An antibody Fv against a cytochrome b5 heme-binding domain

The surface this binder covers is a stretch of loops beside a short helical segment. The loops present mostly small or nonpolar side chains and exposed backbone, while the helix presents an arginine and a lysine. The target is a cytochrome b5 heme-binding domain-containing protein from Mobilitalea sibirica, and the sequence may represent a single domain of it. Every structure and effect described here is a prediction, with no binding measurement behind it.

Target: MSHILNETQTKEAQLQVFTPQELAYYDGTEGKPIYVAVNNVVYDLSAAPAWVGGLHNGLIAGQDLTAQFRGCHQGVMDRLLKYPQAGFLRSEDI

Starting design: VH: EVQLVESGGGLIQPGGSLRLSCAASGFTFSSDFMSWVRQAPGKGLEWVSVIKQNGVTLYADSVKGRFTISRDNSKNTLYLQMSSLRAEDTAVYYCARIDKELRMYWGQGTMVTVSS VL: DIQMTQSPFTLSASVGDRVTITCRASQSIDSFLNWYQQKPGKAPKLLIYATDKLESGVPSRFSGSESGTDFTLTISSLQPEDFATYYCQQMEIFPLTFGQGTKVEIK

In silico complex, binder last:
């Protein structure tokens, strides 16, 4: 039951649904914002000093990083929640 | 040796404008974040603004809309344009470098006094 | 915003004492925590970055540690040059935030 997510989506109404190609634009190069997707939620990490030029410990911005975040402690995942949500990654179905 | 030398501080009336500069040397200026941090007399440290290597800027809420951070990579110089100055902006302003290991290195500061 | 709560605000100690300063983050900051020393009329000087990494040229009597959101600066044997104000600072997220400072004074 995610009342907070529902309220956030209702209030914003304009959150974007990204294809993987659209997400890849937000790689922190050339003045672009730094976005990553984890569990189909796209986060804006531009306020995170550790993401320099779209890079962090071998991780690359503009990508679905769910696999890389799999196995992280819940505390690490909870740190993502302090960053703005930019939208959702489109599931590749079929 | 990393060196950061601030200039442009002084006495200004409330509502006035002032531009601070920071000359940088001893590191690859264009690849690091640059920041301003201030300290009111006898008080603690307050982050003011950052400009990333890619040109993205962020500001403390207390200065948004009044201060503009900028950098000129060809001159290895960081700037802070301050406008609509208030008495509470009175502080020593430090130029700071943030490297890729998130170490912060500081200049010696320049004093800004906002007073009638 | 992440609040950094530093304690004590003032500490009286003698040369040779072991000094411990604590900084608590209001949210998880991983290990993105720096410590600075500031003497009157001078700029802050980096002592420790990433919680426990000693900056070049800083004496080994300085060390850092963490437990959850509690971070500690330790000076194992206080020297005359260590009387100063110490600040912690988180580097997890902008706005960057500092502790209020701990002034270490001669007893």
């Amino acid at each position: 039951m995610s009342h907070i997510l529902n309220e956030t989506q209702t209030k914003e109404a304009q959150l974007q649904v990204f294809t993987p190609q659209e997400l890849a634009y937000y790689d922190g190069t050339e003045g672009k914002p730094i976005y990553v997707a984890v569990n189909n939620v796209v986060y804006d990490l531009s306020a995170a000093p550790a993401w320099v030029g779209g890079l962090h410990n071998g991780l690359i911005a503009g990508q679905d990083l769910t696999a890389q975040f799999r196995g992280c402690h819940q505390g690490v995942m909870d740190r993502l929640l302090k960053y703005p949500q930019a939208g959702f990654l489109r599931s590749e179905d079929i | 040796e990393v060196q950061l030398v601030e200039s442009g501080g002084g006495l200004i009336q409330p509502g006035g404008s002032l531009r601070l500069s920071c000359a940088a040397s001893g590191f690859t200026f264009s690849s690091d974040f640059m920041s301003w941090v201030r300290q009111a007399p006898g008080k603690g440290l307050e982050w003011v603004s950052v400009i990333k290597q890619n040109g993205v800027t962020l500001y403390a809420d207390s200065v948004k809309g009044r201060f503009t951070i900028s950098r000129d990579n060809s001159k290895n110089t960081l700037y802070l344009q301050m406008s609509s100055l208030r008495a509470e902006d009175t502080a020593v302003y430090y130029c700071a470098r943030i490297d890729k290991e998130l170490r912060m290195y500081w200049g010696q500061g320049t004093m800004v006094t906002v007073s009638s | 915003d992440i609040q950094m709560t530093q304690s004590p605000f003032t500490l009286s100690a003698s040369v040779g004492d072991r000094v411990t300063i604590t900084c608590r983050a209001s949210q998880s900051i991983d290990s993105f925590l720096n410590w600075y020393q500031q003497k009157p009329g001078k700029a802050p000087k980096l002592l420790i970055y990433a919680t426990d990494k000693l900056e070049s040229g800083v004496p080994s009597r300085f060390s850092g540690s963490e437990s959850g959101t509690d971070f500690t600066l330790t000076i194992s044997s206080l020297q005359p040059e260590d009387f100063a104000t110490y600040y912690c600072q988180q580097m997890e997220i902008f706005p960057l935030t500092f502790g209020q400072g701990t002034k270490v004074e001669i007893k």

Numbering is sequential along each chain. Binder residues are marked VH or VL, and unmarked residues are the target's.

At the start, VH F33, VH L102 and VL F94 gather around P49, while CDR-H2 reaches G28, G31 and S46. VL D30 and VL E92 form salt bridges on the basic helix, and VL I93 lies against A47, K82 and Y83. Each round makes an edit to the working design, the best one so far, and is judged against it.

Round 1. The edit VH K100R, in CDR-H3, is predicted to diminish binding. The lysine has no steady contact with the target, and with arginine the complex cannot be modelled with confidence. Since the charge is kept and no established contact is removed, the contacts offer no explanation. The lysine stays.

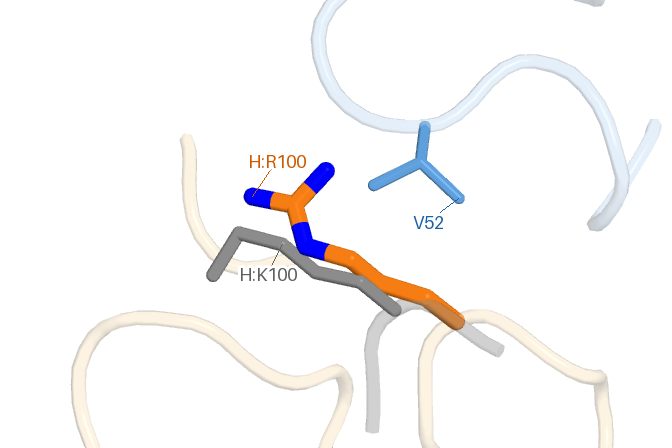
VH K100R near V52, with the old side chain in gray, the new one in orange and the target in blue. The close-ups each come from a single predicted structure, whose polar contacts are dashed; the description keeps to bonds found in a majority of the models.

Round 2. VH L102R, also in CDR-H3, is predicted to diminish binding. Leucine rests on P49 and A50, whereas the arginine variant finds no reliable placement. A proline ring and an alanine methyl group offer nothing to compensate a charge, so this patch probably prefers a nonpolar partner. Leucine is retained.

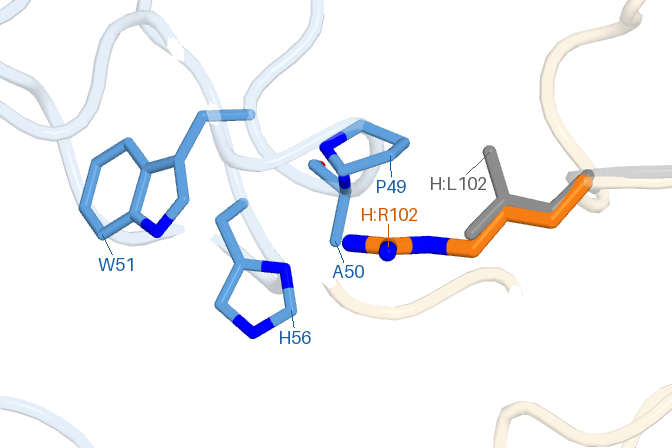
VH L102R overlaid on the earlier design's pose, with P49, A50, W51 and H56.

Round 3. With VL I93W, in CDR-L3, predicted binding diminishes. Isoleucine fits against A47, K82 and Y83, and the tryptophan variant has no dependable binding position. The large, rigid indole may be too much for the space those residues enclose. The working design is unchanged.

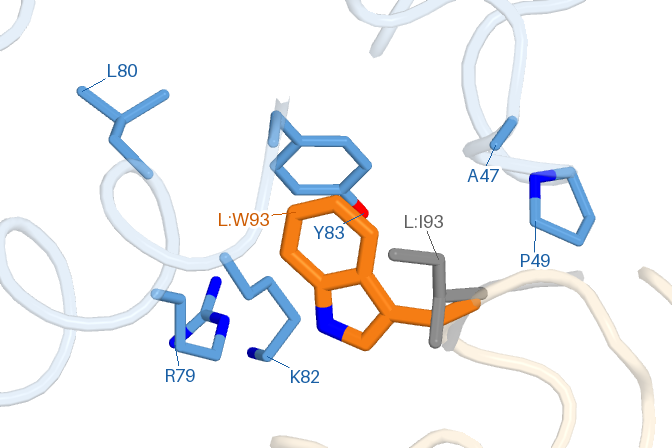
VL I93W overlaid on the earlier design's pose, with A47, R79, K82 and Y83.

Round 4. The neighbouring edit VL F94I is predicted to diminish binding. Phenylalanine covers A47 and P49 while its backbone hydrogen-bonds to that of A47; with isoleucine, the docking becomes uncertain. Both side chains are hydrophobic, which suggests that shape matters: aromatic rings lie well against proline, and a branched chain is a poor copy of a flat face. The edit is dropped.

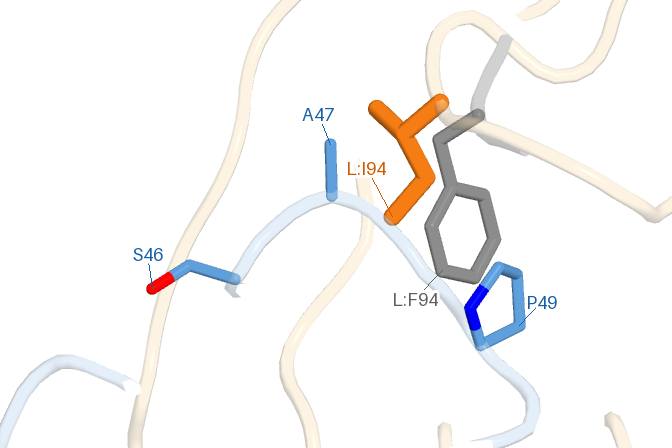
VL F94I beside S46, A47 and P49.

Round 5. VL D30G, in CDR-L1, is predicted to boost binding. Aspartate lies against R79 and forms a salt bridge with it, while glycine only grazes it. VL F32 gains contact with R79, and VH N54 loses its hydrogen bond to the G28 backbone. An exposed salt bridge often yields little once the cost of shedding water is paid, and removing this one may let the arginine settle against the aromatic ring. The glycine is carried forward.

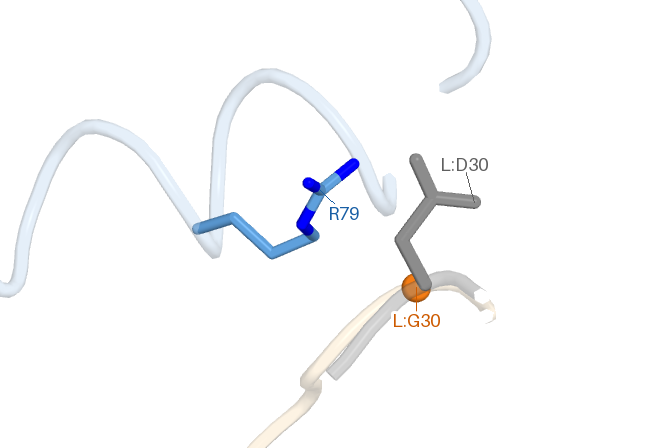
VL D30G beside R79.

Round 6. A further boost in binding is predicted for VL F32Y, in the same loop. Tyrosine lies against A50 and R79 just as phenylalanine does, so the contacts do not account for the gain. The hydroxyl may suit a partly exposed site beside a charged residue, although no new hydrogen bond appears. Tyrosine joins the working design.

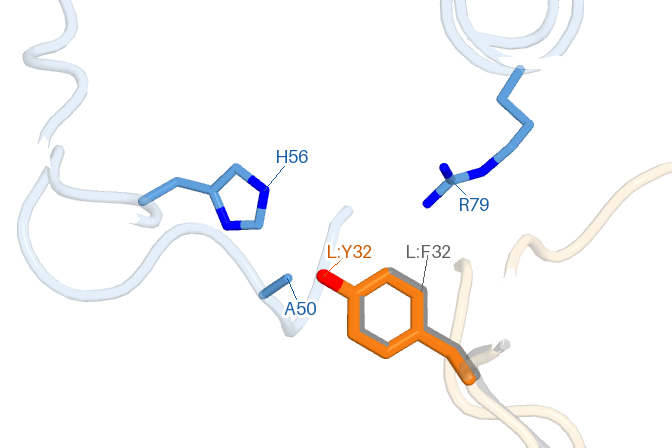
VL F32Y with A50, H56 and R79.

Round 7. VL I93V is predicted to diminish binding sharply. Valine is only a methylene group smaller than the isoleucine that meets A47, K82 and Y83, yet the variant yields no trustworthy complex. Together with round 3, this points to a closely fitted site that tolerates neither a much larger nor a slightly smaller side chain. Isoleucine stays.

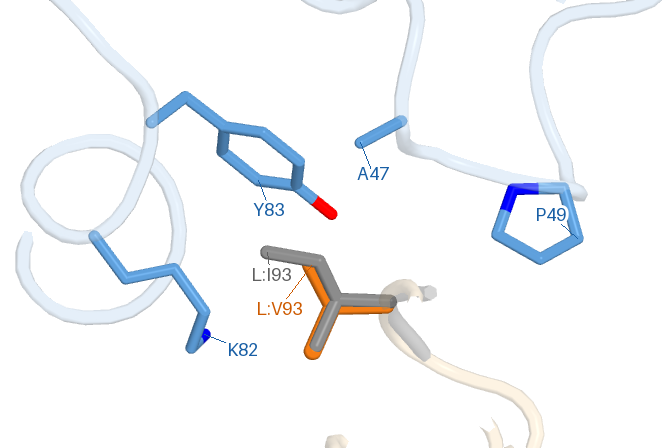
VL I93V overlaid on the earlier design's pose, with A47, P49, K82 and Y83.

Round 8. In CDR-H2, VH Q53E is predicted to boost binding. Glutamine merely brushes V52 and G53, whereas glutamate forms a hydrogen bond to the G53 backbone. Glycine leaves its backbone accessible, and a carboxylate is a strong acceptor for an amide NH, which plausibly explains the gain from a side chain of almost the same size. The edit is adopted.

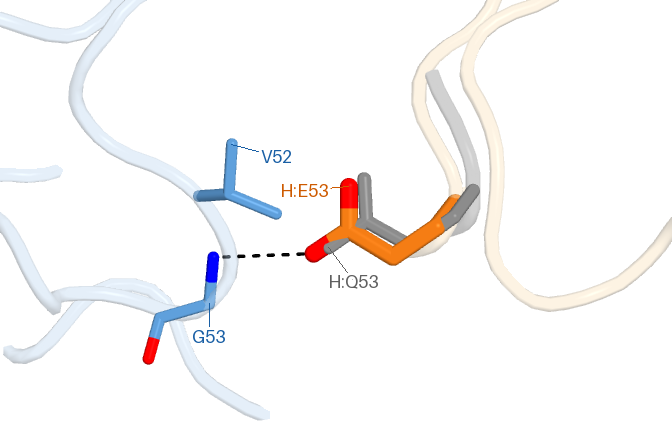
VH Q53E beside V52 and G53.

Round 9. VL F94Y leaves predicted binding about the same. Tyrosine preserves both the backbone hydrogen bond to A47 and the packing against A47 and P49, though VH F33 and VL M91 lose their contacts with P49. Set against the isoleucine of round 4, this supports the idea that the ring is what counts. The working design keeps phenylalanine.

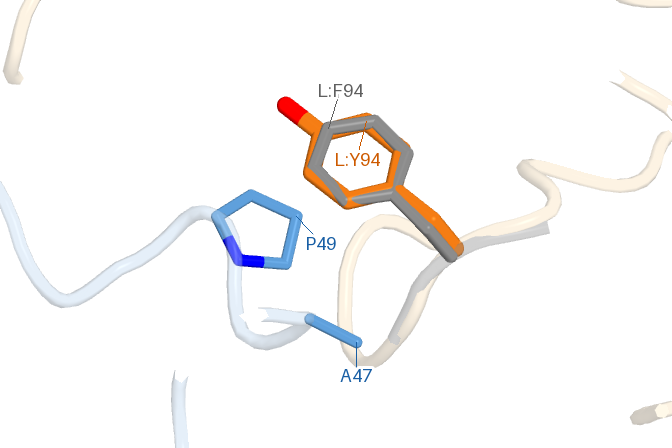
VL F94Y with A47 and P49.

Round 10. VH K100R, tried again on the current working design, is predicted to leave binding essentially unchanged. Arginine now lies against V52, where lysine has no steady contact, but the added contact brings no clear advantage. The contrast with round 1 suggests that an edit's effect depends on the rest of the interface. Lysine remains.

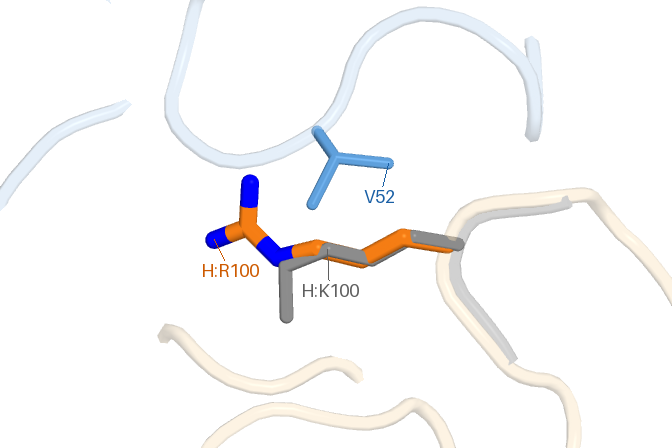
VH K100R near V52.

Round 11. For VL F94G, the prediction is greatly diminished binding. The ring that covers A47 and P49 is gone, and the Fv can no longer be placed with confidence. Glycine could in principle still make the backbone hydrogen bond to A47, but it offers no side-chain packing and may loosen the loop that presents that backbone. The edit is set aside.

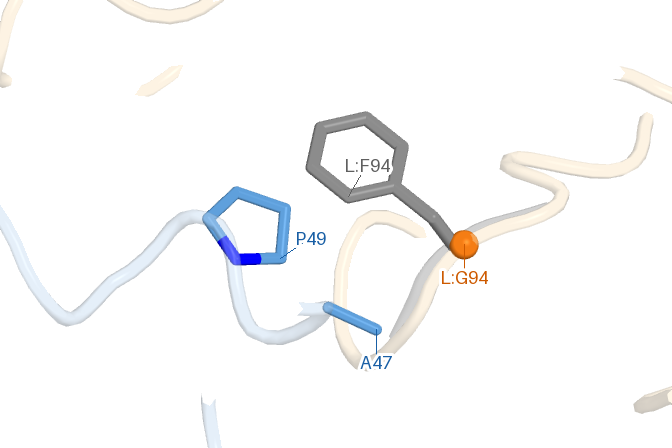
VL F94G with A47 and P49.

Round 12. VH L102G is predicted to diminish binding severely. The leucine's hold on P49 and A50 disappears, and glycine makes no lasting contact. VH K100 moves against V52 without making up the loss. With both arginine and glycine faring worse, the position appears to need nonpolar bulk, and leucine stays in place.

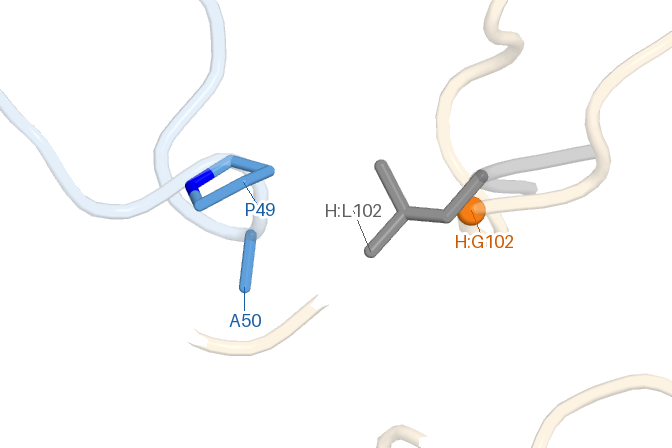
VH L102G with P49 and A50.

Round 13. Little change in binding is predicted for VL Y32Q. Glutamine only skims A50 and R79, which tyrosine lies against, and VL S28 also loses its packing against R79. The ring therefore seems dispensable here. Tyrosine and glutamine share a polar tip that phenylalanine lacks, which could reconcile this result with round 6, but that is conjecture. Tyrosine is kept.

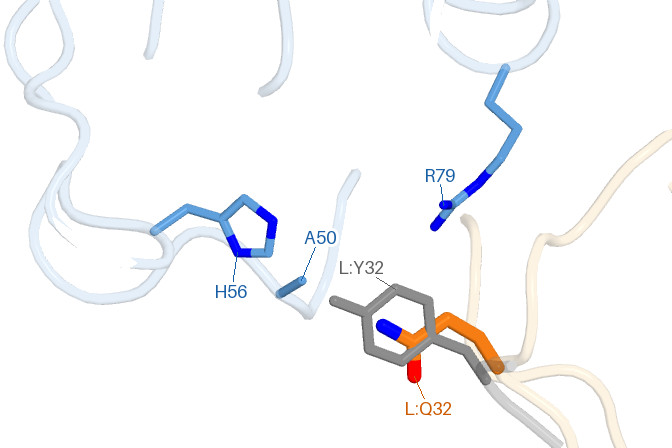
VL Y32Q with A50, H56 and R79.

Round 14. VL I29V, in CDR-L1, has no appreciable effect on predicted binding. Both side chains make only glancing contact with R79. The same shortening that is so costly at VL I93 is tolerated here, presumably because this residue contributes little to the interface. The working design keeps isoleucine.

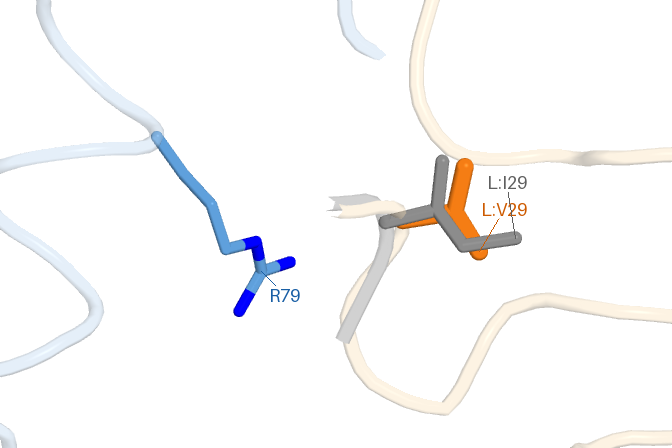
VL I29V near R79.

Round 15. The CDR-L3 edit VL E92I is predicted to diminish binding greatly. Glutamate forms salt bridges with R79 and K82, lies along K82, and hydrogen-bonds through its backbone to Y83. The isoleucine variant has no convincing docked position. Unlike the aspartate removed in round 5, this acid engages both basic residues, and a hydrocarbon probably leaves them poorly compensated. Glutamate is retained.

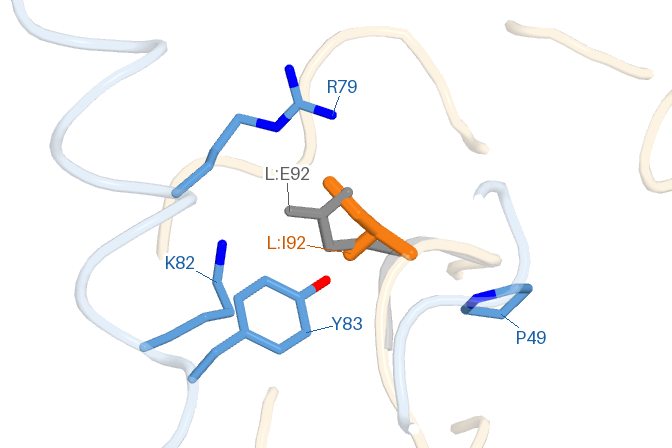
VL E92I overlaid on the earlier design's pose, with R79, K82 and Y83.

Round 16. VH L58F, in CDR-H2, is predicted to boost binding. Leucine scarcely reaches S46 and A47, while phenylalanine settles against both. The longer, flatter side chain seems to close a gap over these small residues, and the design improves even though VL M91 loses contact with P49. The edit enters the working design.

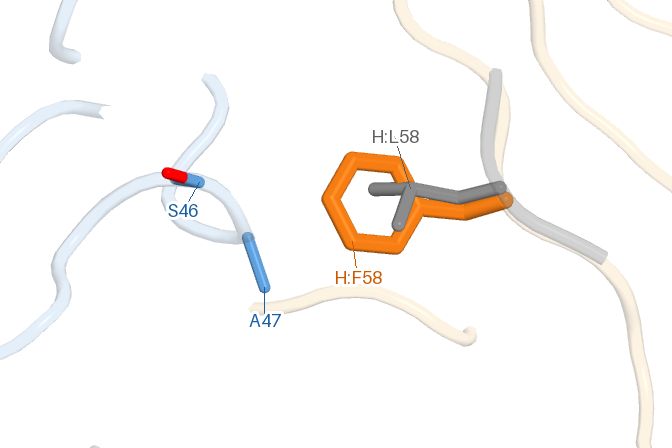
VH L58F with S46 and A47.

Round 17. With VH N54F, in the same loop, a boost in binding is predicted. In the working design, asparagine once more hydrogen-bonds to the G28 backbone, and it touches G31. Phenylalanine gives up that bond and spreads across T29, E30 and G31. Broad contact with this loop is apparently worth more than a hydrogen bond that comes and goes between designs. The edit is kept.

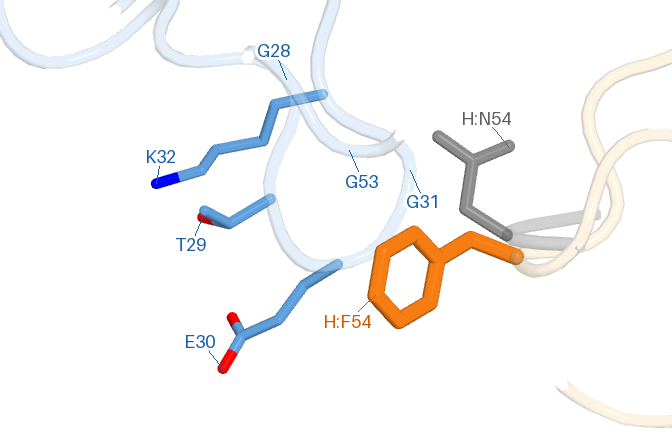
VH N54F beside the target loop from G28 to K32.

The best design overall combines VL D30G and VL F32Y with VH Q53E, VH N54F and VH L58F. It is predicted to bind far better than the starting design, and its interface is modelled with confidence.

Final design: VH: EVQLVESGGGLIQPGGSLRLSCAASGFTFSSDFMSWVRQAPGKGLEWVSVIKEFGVTFYADSVKGRFTISRDNSKNTLYLQMSSLRAEDTAVYYCARIDKELRMYWGQGTMVTVSS VL: DIQMTQSPFTLSASVGDRVTITCRASQSIGSYLNWYQQKPGKAPKLLIYATDKLESGVPSRFSGSESGTDFTLTISSLQPEDFATYYCQQMEIFPLTFGQGTKVEIK

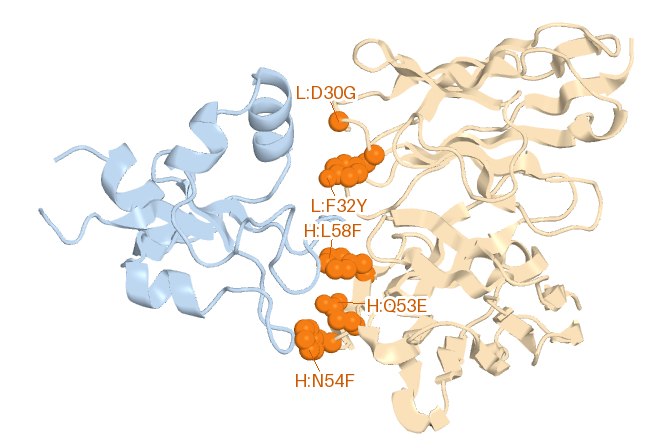
The final complex, with the target in pale blue, the binder in pale orange and the side chains that differ from the start as orange spheres.

On this target, the predictions favor a closely fitted nonpolar core around A47, P49 and A50. It calls for an aromatic ring at VL 94, either phenylalanine or tyrosine, and for leucine at VH 102. Beside them, isoleucine at VL 93 fits the space between A47, K82 and Y83. At the basic helix, the preferred partner is glutamate at VL 92, paired with both R79 and K82. Nearby, glycine is favored over aspartate at VL 30, and tyrosine over phenylalanine at VL 32, where glutamine does about as well as tyrosine.

Along the target's loops, the predictions favor CDR-H2 side chains that reach the surface: glutamate at VH 53 for the G53 backbone, and phenylalanines at VH 54 and VH 58 to cover T29 through G31 and the S46 and A47 pair. VH F33, VH K52, VH V56, VL I2 and VL S28 also contact the target, but their preferences are untested.

The changes to avoid, by these predictions, are glycine or isoleucine at VL 94, glycine or arginine at VH 102, tryptophan or valine at VL 93, and a hydrophobic replacement for the acid at VL 92. Conservative edits at VL 29 and VH 100 offer no gain. The models favor leaving the CDR-L3 contacts and VH L102 intact while improving the fit around them.